Engineer: The target is a DRBM domain-containing protein from Pseudomonas, possibly just one domain of it, and the binder is a nanobody, numbered sequentially rather than by an antibody scheme.

Target sequence: MSLLLDRYYSHEIALEEGLTAYVHCDWINSEPGHVASEARIVVRQGDTENQIGRIKGPIQRDDANEQGTKIAEAWYAKQKGLTTE

Starting nanobody: QVQLVESGGGLVQAGGSLRLSCAASGRTSSIYAMGWFRQAQGKEREFVATIRWSGGRKYYTNSVKGRFTISRDDATNTVYLQMNSLKPEDTAIYYCAAGDKSRRFVLNTVGSADYWGQGTQVTVSS

How does it sit?

Analyst: Every structure and binding effect here is a prediction, not an experimental finding. In CDR2, Arg52 and Arg57 form salt bridges with Glu73 on a target helix, while Tyr59 rests on target Ala77, Leu82 and Thr84. Binder Lys58 and framework Tyr60 pair backbones with the target's tail, at Glu85 and Thr83 respectively. In CDR3, Phe105 covers the target from Ala14 to Glu17, Val106 pairs backbones with target Leu15, and Asn108 hydrogen-bonds to target Tyr76. This design is our initial template, the best so far against which substitutions are judged.

Engineer: What happens with lysine 58 to histidine and arginine 104 to leucine?

Analyst: That design is predicted to destabilize the complex severely, and no reliable pose emerges. Lys58 has a salt bridge with target Glu85 that mostly neutral histidine is unlikely to keep, while Arg104 in CDR3 only grazes target Ala14. Either substitution could be responsible.

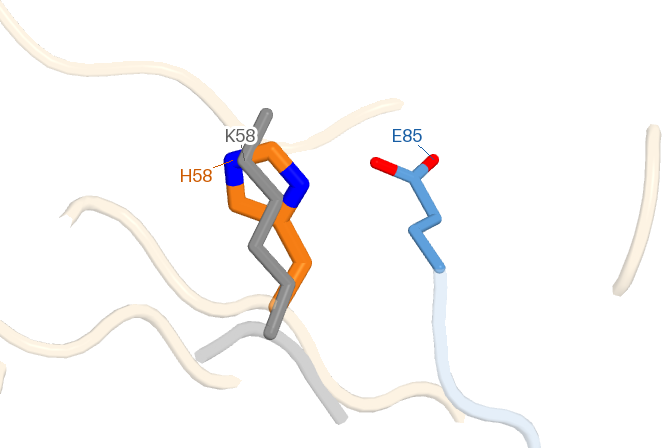
Lysine 58 to histidine beside target Glu85, with the old side chain gray, the new one orange and target residues blue. The close-ups each come from a single predicted structure, whose polar contacts are dashed; the text follows the consensus of the predictions, so the two can differ.

Engineer: And tyrosine 59 to tryptophan with valine 106 to tryptophan?

Analyst: The pair is predicted to destabilize the complex greatly, leaving its arrangement uncertain. Tyr59 already lies against target Ala77 and Leu82, and Val106 against target Leu15 and Tyr76, so the bulkier rings may lack room.

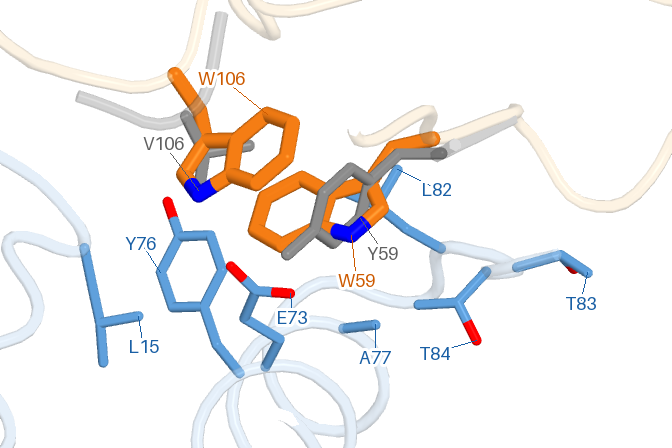
Tyrosine 59 and valine 106 to tryptophan, with target Leu15, Tyr76, Ala77 and Leu82.

Engineer: How about lysine 58 to leucine and phenylalanine 105 to arginine?

Analyst: Strong destabilization is predicted, with no dependable placement. Leucine cannot make the salt bridge to target Glu85. Arginine might seem suited to target Glu16 and Glu17, but it replaces a ring that packs along that stretch, and the packing may matter more.

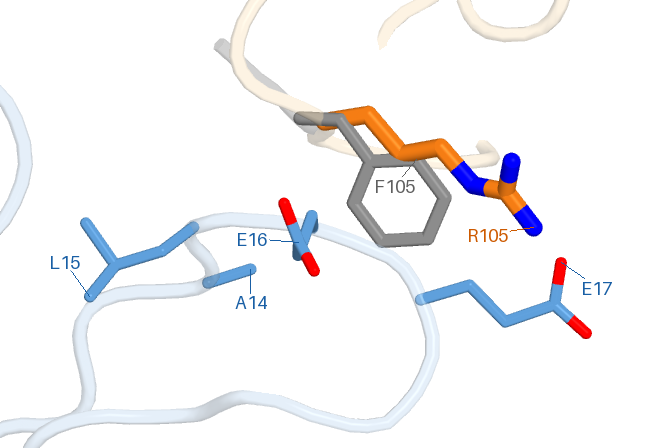
Phenylalanine 105 to arginine, overlaid on the template pose by target Ala14 to Glu17.

Engineer: What about lysine 58 to isoleucine and valine 106 to leucine?

Analyst: These are predicted to destabilize the complex sharply, and the nanobody's position is unresolved. The charge facing target Glu85 goes. Leucine also lacks valine's branch next to the backbone, which may favor the extended shape that pairs with target Leu15.

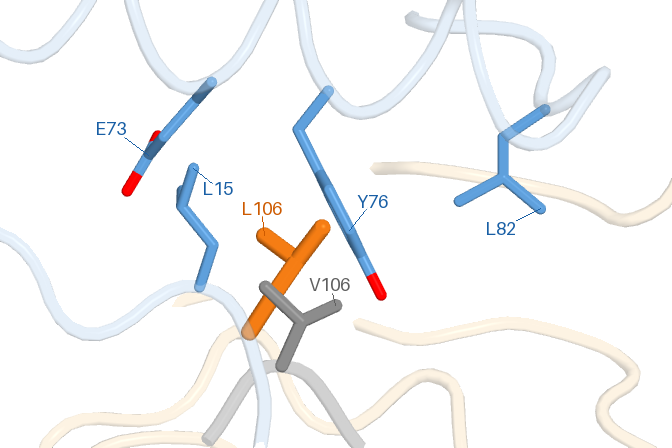
Valine 106 to leucine near target Leu15, Glu73, Tyr76 and Leu82.

Engineer: Take tyrosine 59 to glutamate with phenylalanine 105 to leucine.

Analyst: The prediction is a much less stable complex without a trustworthy pose. Glutamate would bring charge to the nonpolar target residues Ala77 and Leu82, and leucine offers less surface than phenylalanine to the target's edge around Leu15.

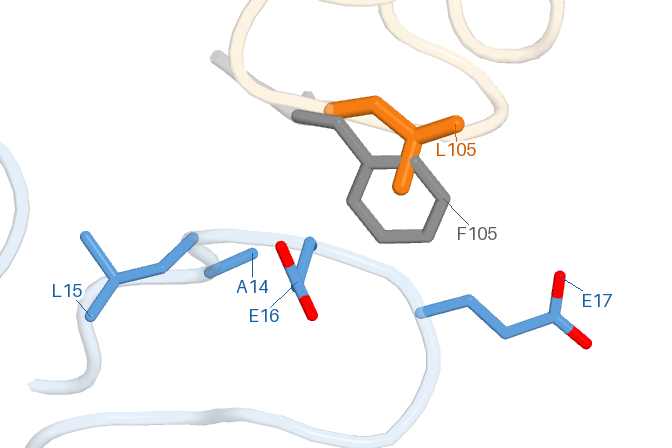
Phenylalanine 105 to leucine, placed on the template pose beside target Ala14 to Glu17.

Engineer: And tyrosine 59 to isoleucine with phenylalanine 105 to tryptophan?

Analyst: This design is predicted to stabilize the complex greatly, and it becomes the template. Ile59 keeps only target Leu82 among tyrosine's partners, and Trp105 covers target Leu15 to Glu17 but leaves Ala14. Binder Arg57 gains packing on target Lys70, while Lys58 loses its salt bridge. The contacts alone don't explain the gain, though a compact hydrophobe and a broader ring may simply fit better.

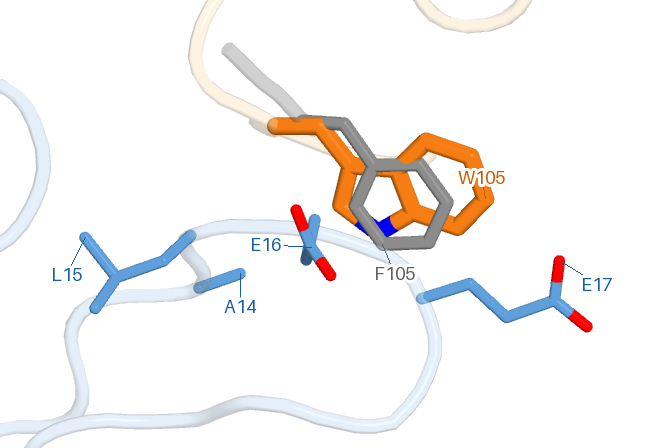
Phenylalanine 105 to tryptophan against target Ala14 to Glu17.

Engineer: From there, what do arginine 52 to tyrosine and asparagine 108 to alanine do?

Analyst: They are predicted to destabilize the complex markedly. Tyr52 finds no lasting contact in place of the salt bridge to target Glu73. Ala108 cannot hydrogen-bond to target Tyr76 and only brushes Leu82. The loss spreads, with binder Tyr60 giving up its hydrogen bond to target Glu85 and Arg57 and Lys58 shedding some packing.

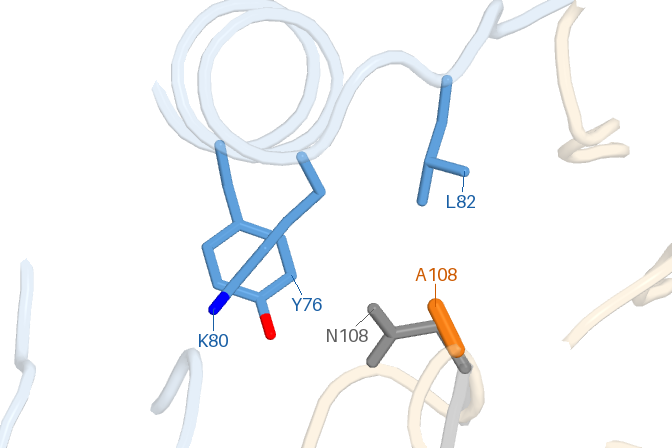
Asparagine 108 to alanine near target Tyr76, Lys80 and Leu82.

Engineer: What of serine 54 to tyrosine with tryptophan 105 to glycine?

Analyst: A large destabilization is predicted, and the pose becomes unclear. Ser54 in CDR2 has no steady partner, whereas glycine removes the whole ring lying on target Leu15 to Glu17, making that the more obvious suspect.

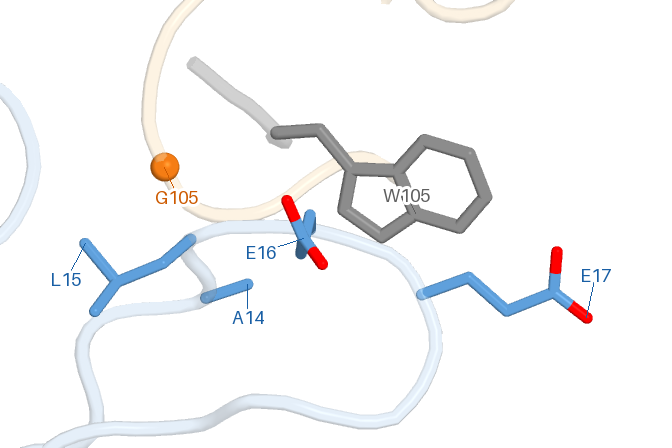
Tryptophan 105 to glycine, overlaid on the template pose at target Ala14 to Glu17.

Engineer: Suppose tryptophan 105 to glycine comes with glycine 55 to alanine instead.

Analyst: That too is predicted to destabilize the complex heavily, with no convincing arrangement. Gly55 in CDR2 makes no regular target contact. The substitution shared with the previous design points toward the missing ring, without isolating it.

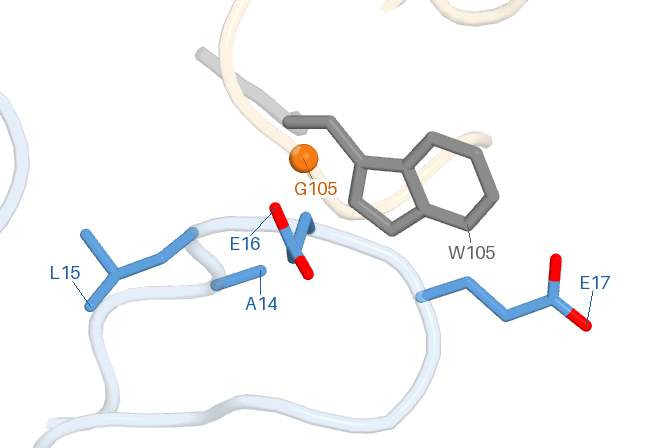
Tryptophan 105 to glycine, set onto the template pose near target Ala14 to Glu17.

Engineer: How do arginine 57 to serine and valine 106 to isoleucine fare?

Analyst: They are predicted to stabilize the complex, and both enter the template. Ser57 hydrogen-bonds to target Glu73, replacing arginine's salt bridge and its packing on Lys70 and Glu73. Ile106 keeps valine's backbone bond to target Leu15 and its packing on Leu15 and Tyr76. Isoleucine preserves the branching and adds a little nonpolar surface, while serine may be cheaper to hold in place than a long arginine.

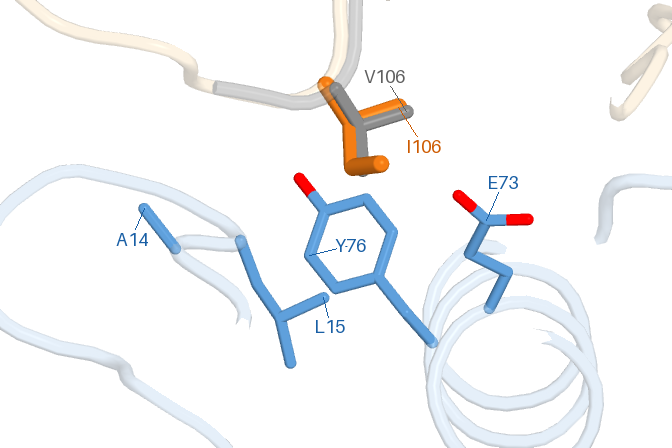
Valine 106 to isoleucine among target Ala14, Leu15, Glu73 and Tyr76.

Engineer: What about arginine 103 to valine and tryptophan 105 to histidine?

Analyst: The complex is predicted to be far less stable, with no well-defined pose. Arg103 in CDR3 hardly reaches target Ala14. Histidine is aromatic, but perhaps too small and polar to replace tryptophan over target Leu15 to Glu17.

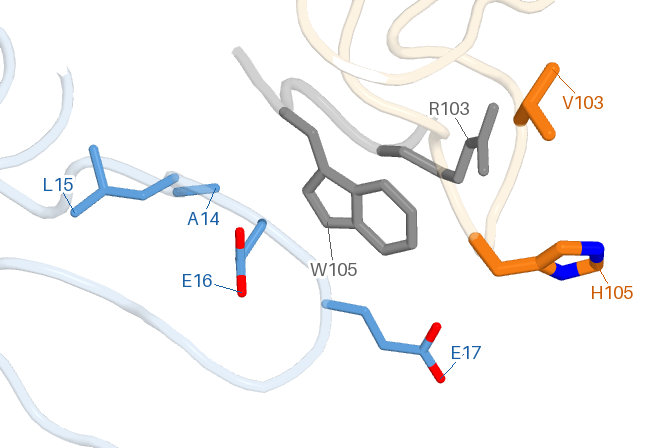
Tryptophan 105 to histidine and arginine 103 to valine, overlaid on the template pose by target Ala14 to Glu17.

Engineer: And lysine 58 to histidine with tryptophan 105 to tyrosine?

Analyst: Predicted stability is essentially unchanged, so the template stays. His58 keeps the backbone pairing and packing with target Glu85 and adds a hydrogen bond. Tyr105 covers target Ala14 through Glu17, and binder Ser57 engages target Glu73 more closely. Apparently position 58 can do without a full charge here, and another large ring can serve at 105.

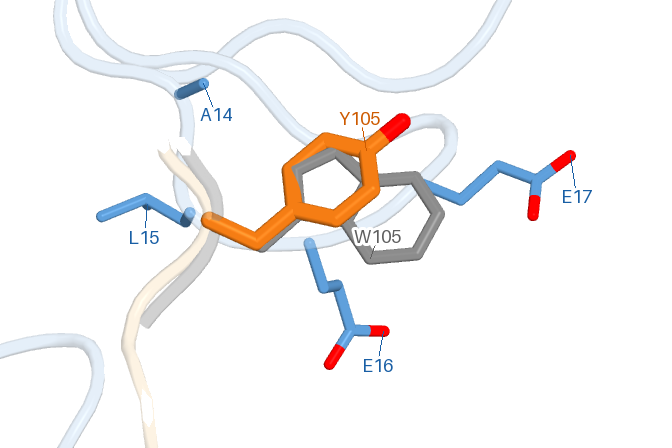
Tryptophan 105 to tyrosine along target Ala14 to Glu17.

Engineer: What follows from lysine 58 to leucine and isoleucine 59 to aspartate?

Analyst: They are predicted to destabilize the complex drastically, and no credible pose remains. Leucine puts a nonpolar side chain beside target Glu85, and aspartate puts a charge where isoleucine packs on target Leu82. Both look mismatched.

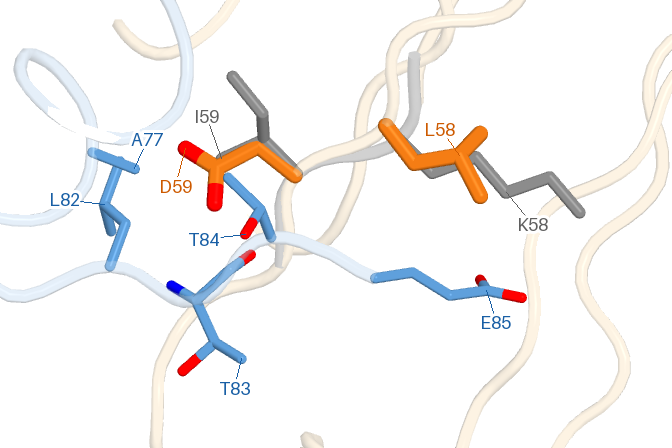
Isoleucine 59 to aspartate and lysine 58 to leucine, placed on the template pose near target Ala77, Leu82 and Glu85.

Engineer: Consider arginine 52 to threonine with glycine 55 to alanine.

Analyst: This pair is predicted to stabilize the complex and is carried into the template. Thr52 trades the salt bridge to target Glu73 for a hydrogen bond and still packs there. Ala55 reaches target Thr69 and Lys70, where glycine had no steady contact. Binder Ser54 now hydrogen-bonds to target Glu73 too, and Ser57 packs against it. Short side chains seem to let CDR2 nestle against the helix. Ala55 being tolerated here also strengthens the suspicion of Gly105 earlier.

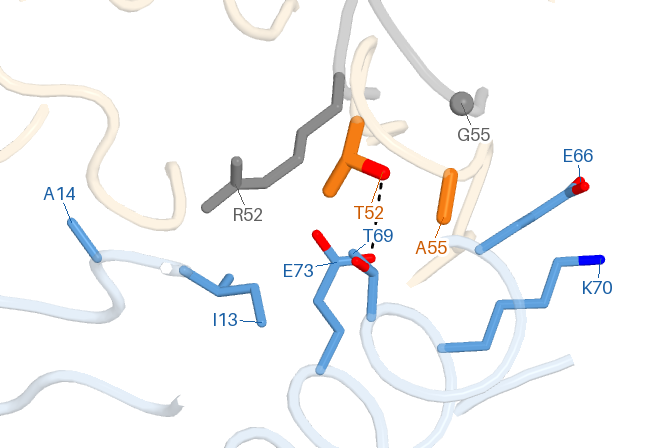
Arginine 52 to threonine and glycine 55 to alanine, facing target Thr69, Lys70 and Glu73.

Engineer: On that template, what about glycine 56 to alanine and tryptophan 105 to glycine?

Analyst: The design is predicted to destabilize the complex. Position 56 in CDR2 stays out of steady contact, and Gly105 only skims target Ala14 to Glu16 where tryptophan packed. A pose survives this time, perhaps helped by the remodelled CDR2.

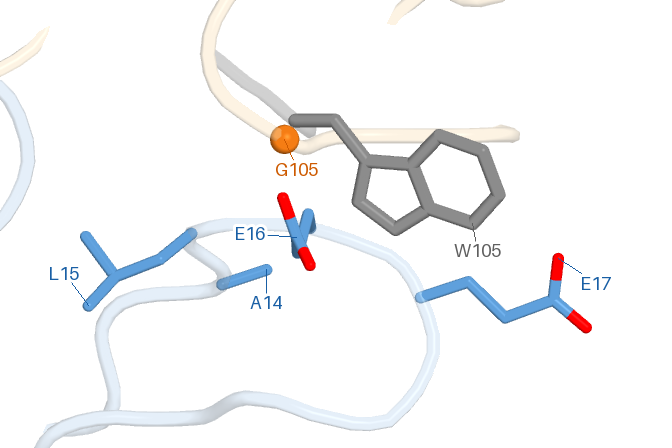
Tryptophan 105 to glycine beside target Ala14 to Glu17.

Engineer: And glycine 56 to alanine with asparagine 108 to tyrosine?

Analyst: Destabilization is predicted here as well. Ala56 again finds no partner. Tyr108 packs on target Tyr76, Lys80 and Leu82 but drops the hydrogen bond to Tyr76, and binder Tyr60 loses packing on target Glu85. Extra bulk may not repay that bond, although Ala56 could carry its own cost.

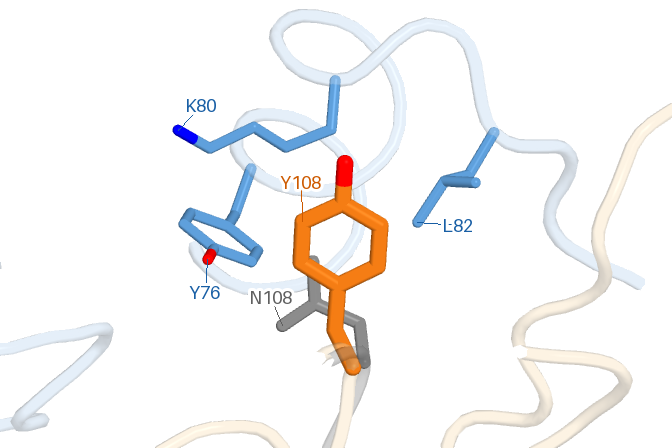
Asparagine 108 to tyrosine by target Tyr76, Lys80 and Leu82.

Engineer: What happens with isoleucine 59 to tyrosine and isoleucine 106 to phenylalanine?

Analyst: They are predicted to destabilize the complex substantially. Tyr59 adds target Thr84 to the Ala77 and Leu82 that isoleucine now touches. Phe106 keeps its backbone bond to target Leu15, but its packing shifts from Leu15 to Leu82. Binder Ser54 and Ser57 lose their hydrogen bonds to target Glu73, and Ala55 leaves target Thr69, suggesting that the added bulk unseats CDR2.

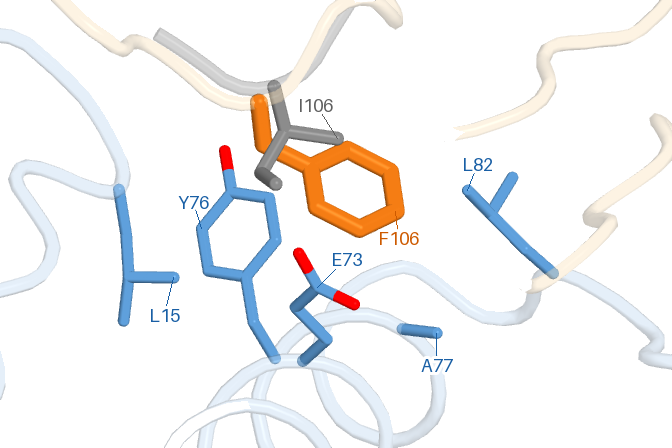
Isoleucine 106 to phenylalanine among target Leu15, Glu73, Tyr76, Ala77 and Leu82.

Engineer: How about lysine 58 to arginine and asparagine 108 to leucine?

Analyst: A steep loss of stability is predicted. Arg58 keeps lysine's contacts and adds a salt bridge to target Glu85, but Leu108 drops out of contact. Binder Leu107 instead packs on target Tyr76, Lys80 and Leu82, so CDR3 appears to rearrange without asparagine's hydrogen bond.

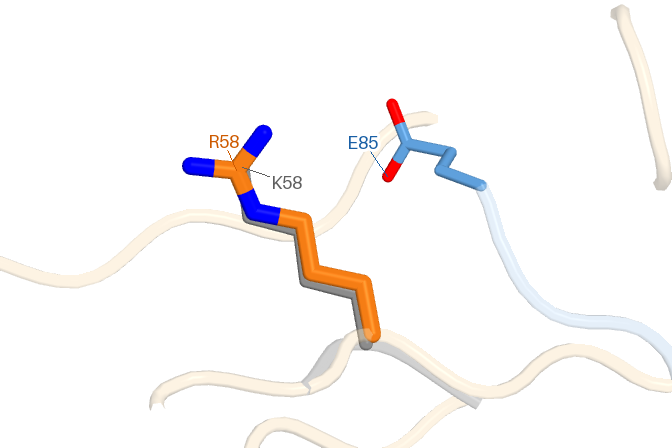
Lysine 58 to arginine beside target Glu85.

Engineer: And serine 57 to arginine with isoleucine 59 to glutamine?

Analyst: These are predicted to destabilize the complex severely, leaving the pose undetermined. Arginine, though present at the start, may no longer fit where serine bonds to target Glu73. Glutamine brings a polar amide to the nonpolar patch of target Ala77 and Leu82.

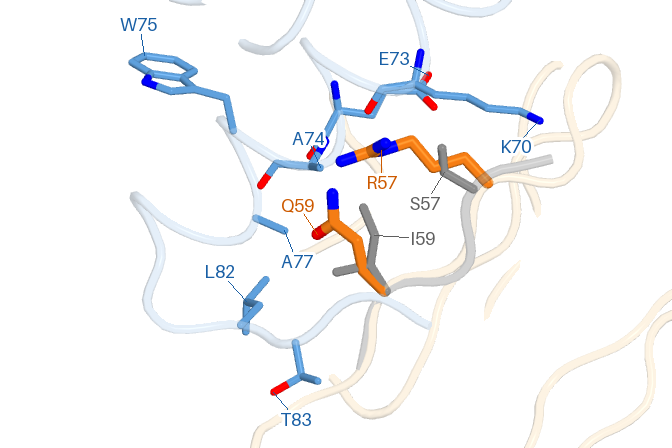
Serine 57 to arginine and isoleucine 59 to glutamine, overlaid on the template pose near target Glu73, Ala77 and Leu82.

Engineer: Which design comes out best overall?

Analyst: The current template, which differs from the start by Thr52, Ala55, Ser57, Ile59, Trp105 and Ile106. It is predicted to form a far more stable complex, with a confidently modelled interface.

Its sequence is: QVQLVESGGGLVQAGGSLRLSCAASGRTSSIYAMGWFRQAQGKEREFVATITWSAGSKIYTNSVKGRFTISRDDATNTVYLQMNSLKPEDTAIYYCAAGDKSRRWILNTVGSADYWGQGTQVTVSS

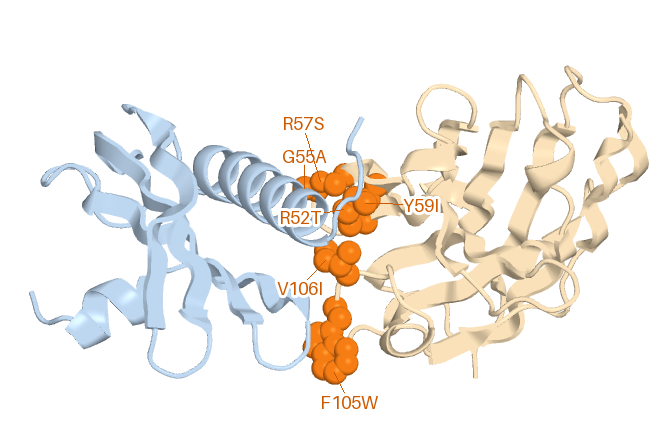
The whole final complex, with the target pale blue, the binder pale orange and side chains that differ from the start as orange spheres.

Engineer: So what does this target want from a binder?

Analyst: Substitutions come in pairs, so individual roles are inferred. The predictions favor short hydroxyl side chains at binder positions 52, 54 and 57 around target Glu73, with alanine at 55 against the same helix. They favor isoleucine at 59 on target Ala77 and Leu82, and a large ring, tryptophan or tyrosine, at 105 over target Leu15 to Glu17. Position 106 suits isoleucine or valine, backbone-paired with target Leu15, and 108 suits asparagine, bonded to target Tyr76. Lysine or histidine at 58 and framework Phe47, Tyr60, Asn62 and Lys65 hold the target's tail.

The predictions discourage charged or strongly polar residues at 59, small or nonaromatic ones at 105, rings or leucine at 106, aliphatic residues at 58, and replacing Gly56 or Asn108. Around this acidic surface, they favor close packing and short-range hydrogen bonds over extra salt bridges.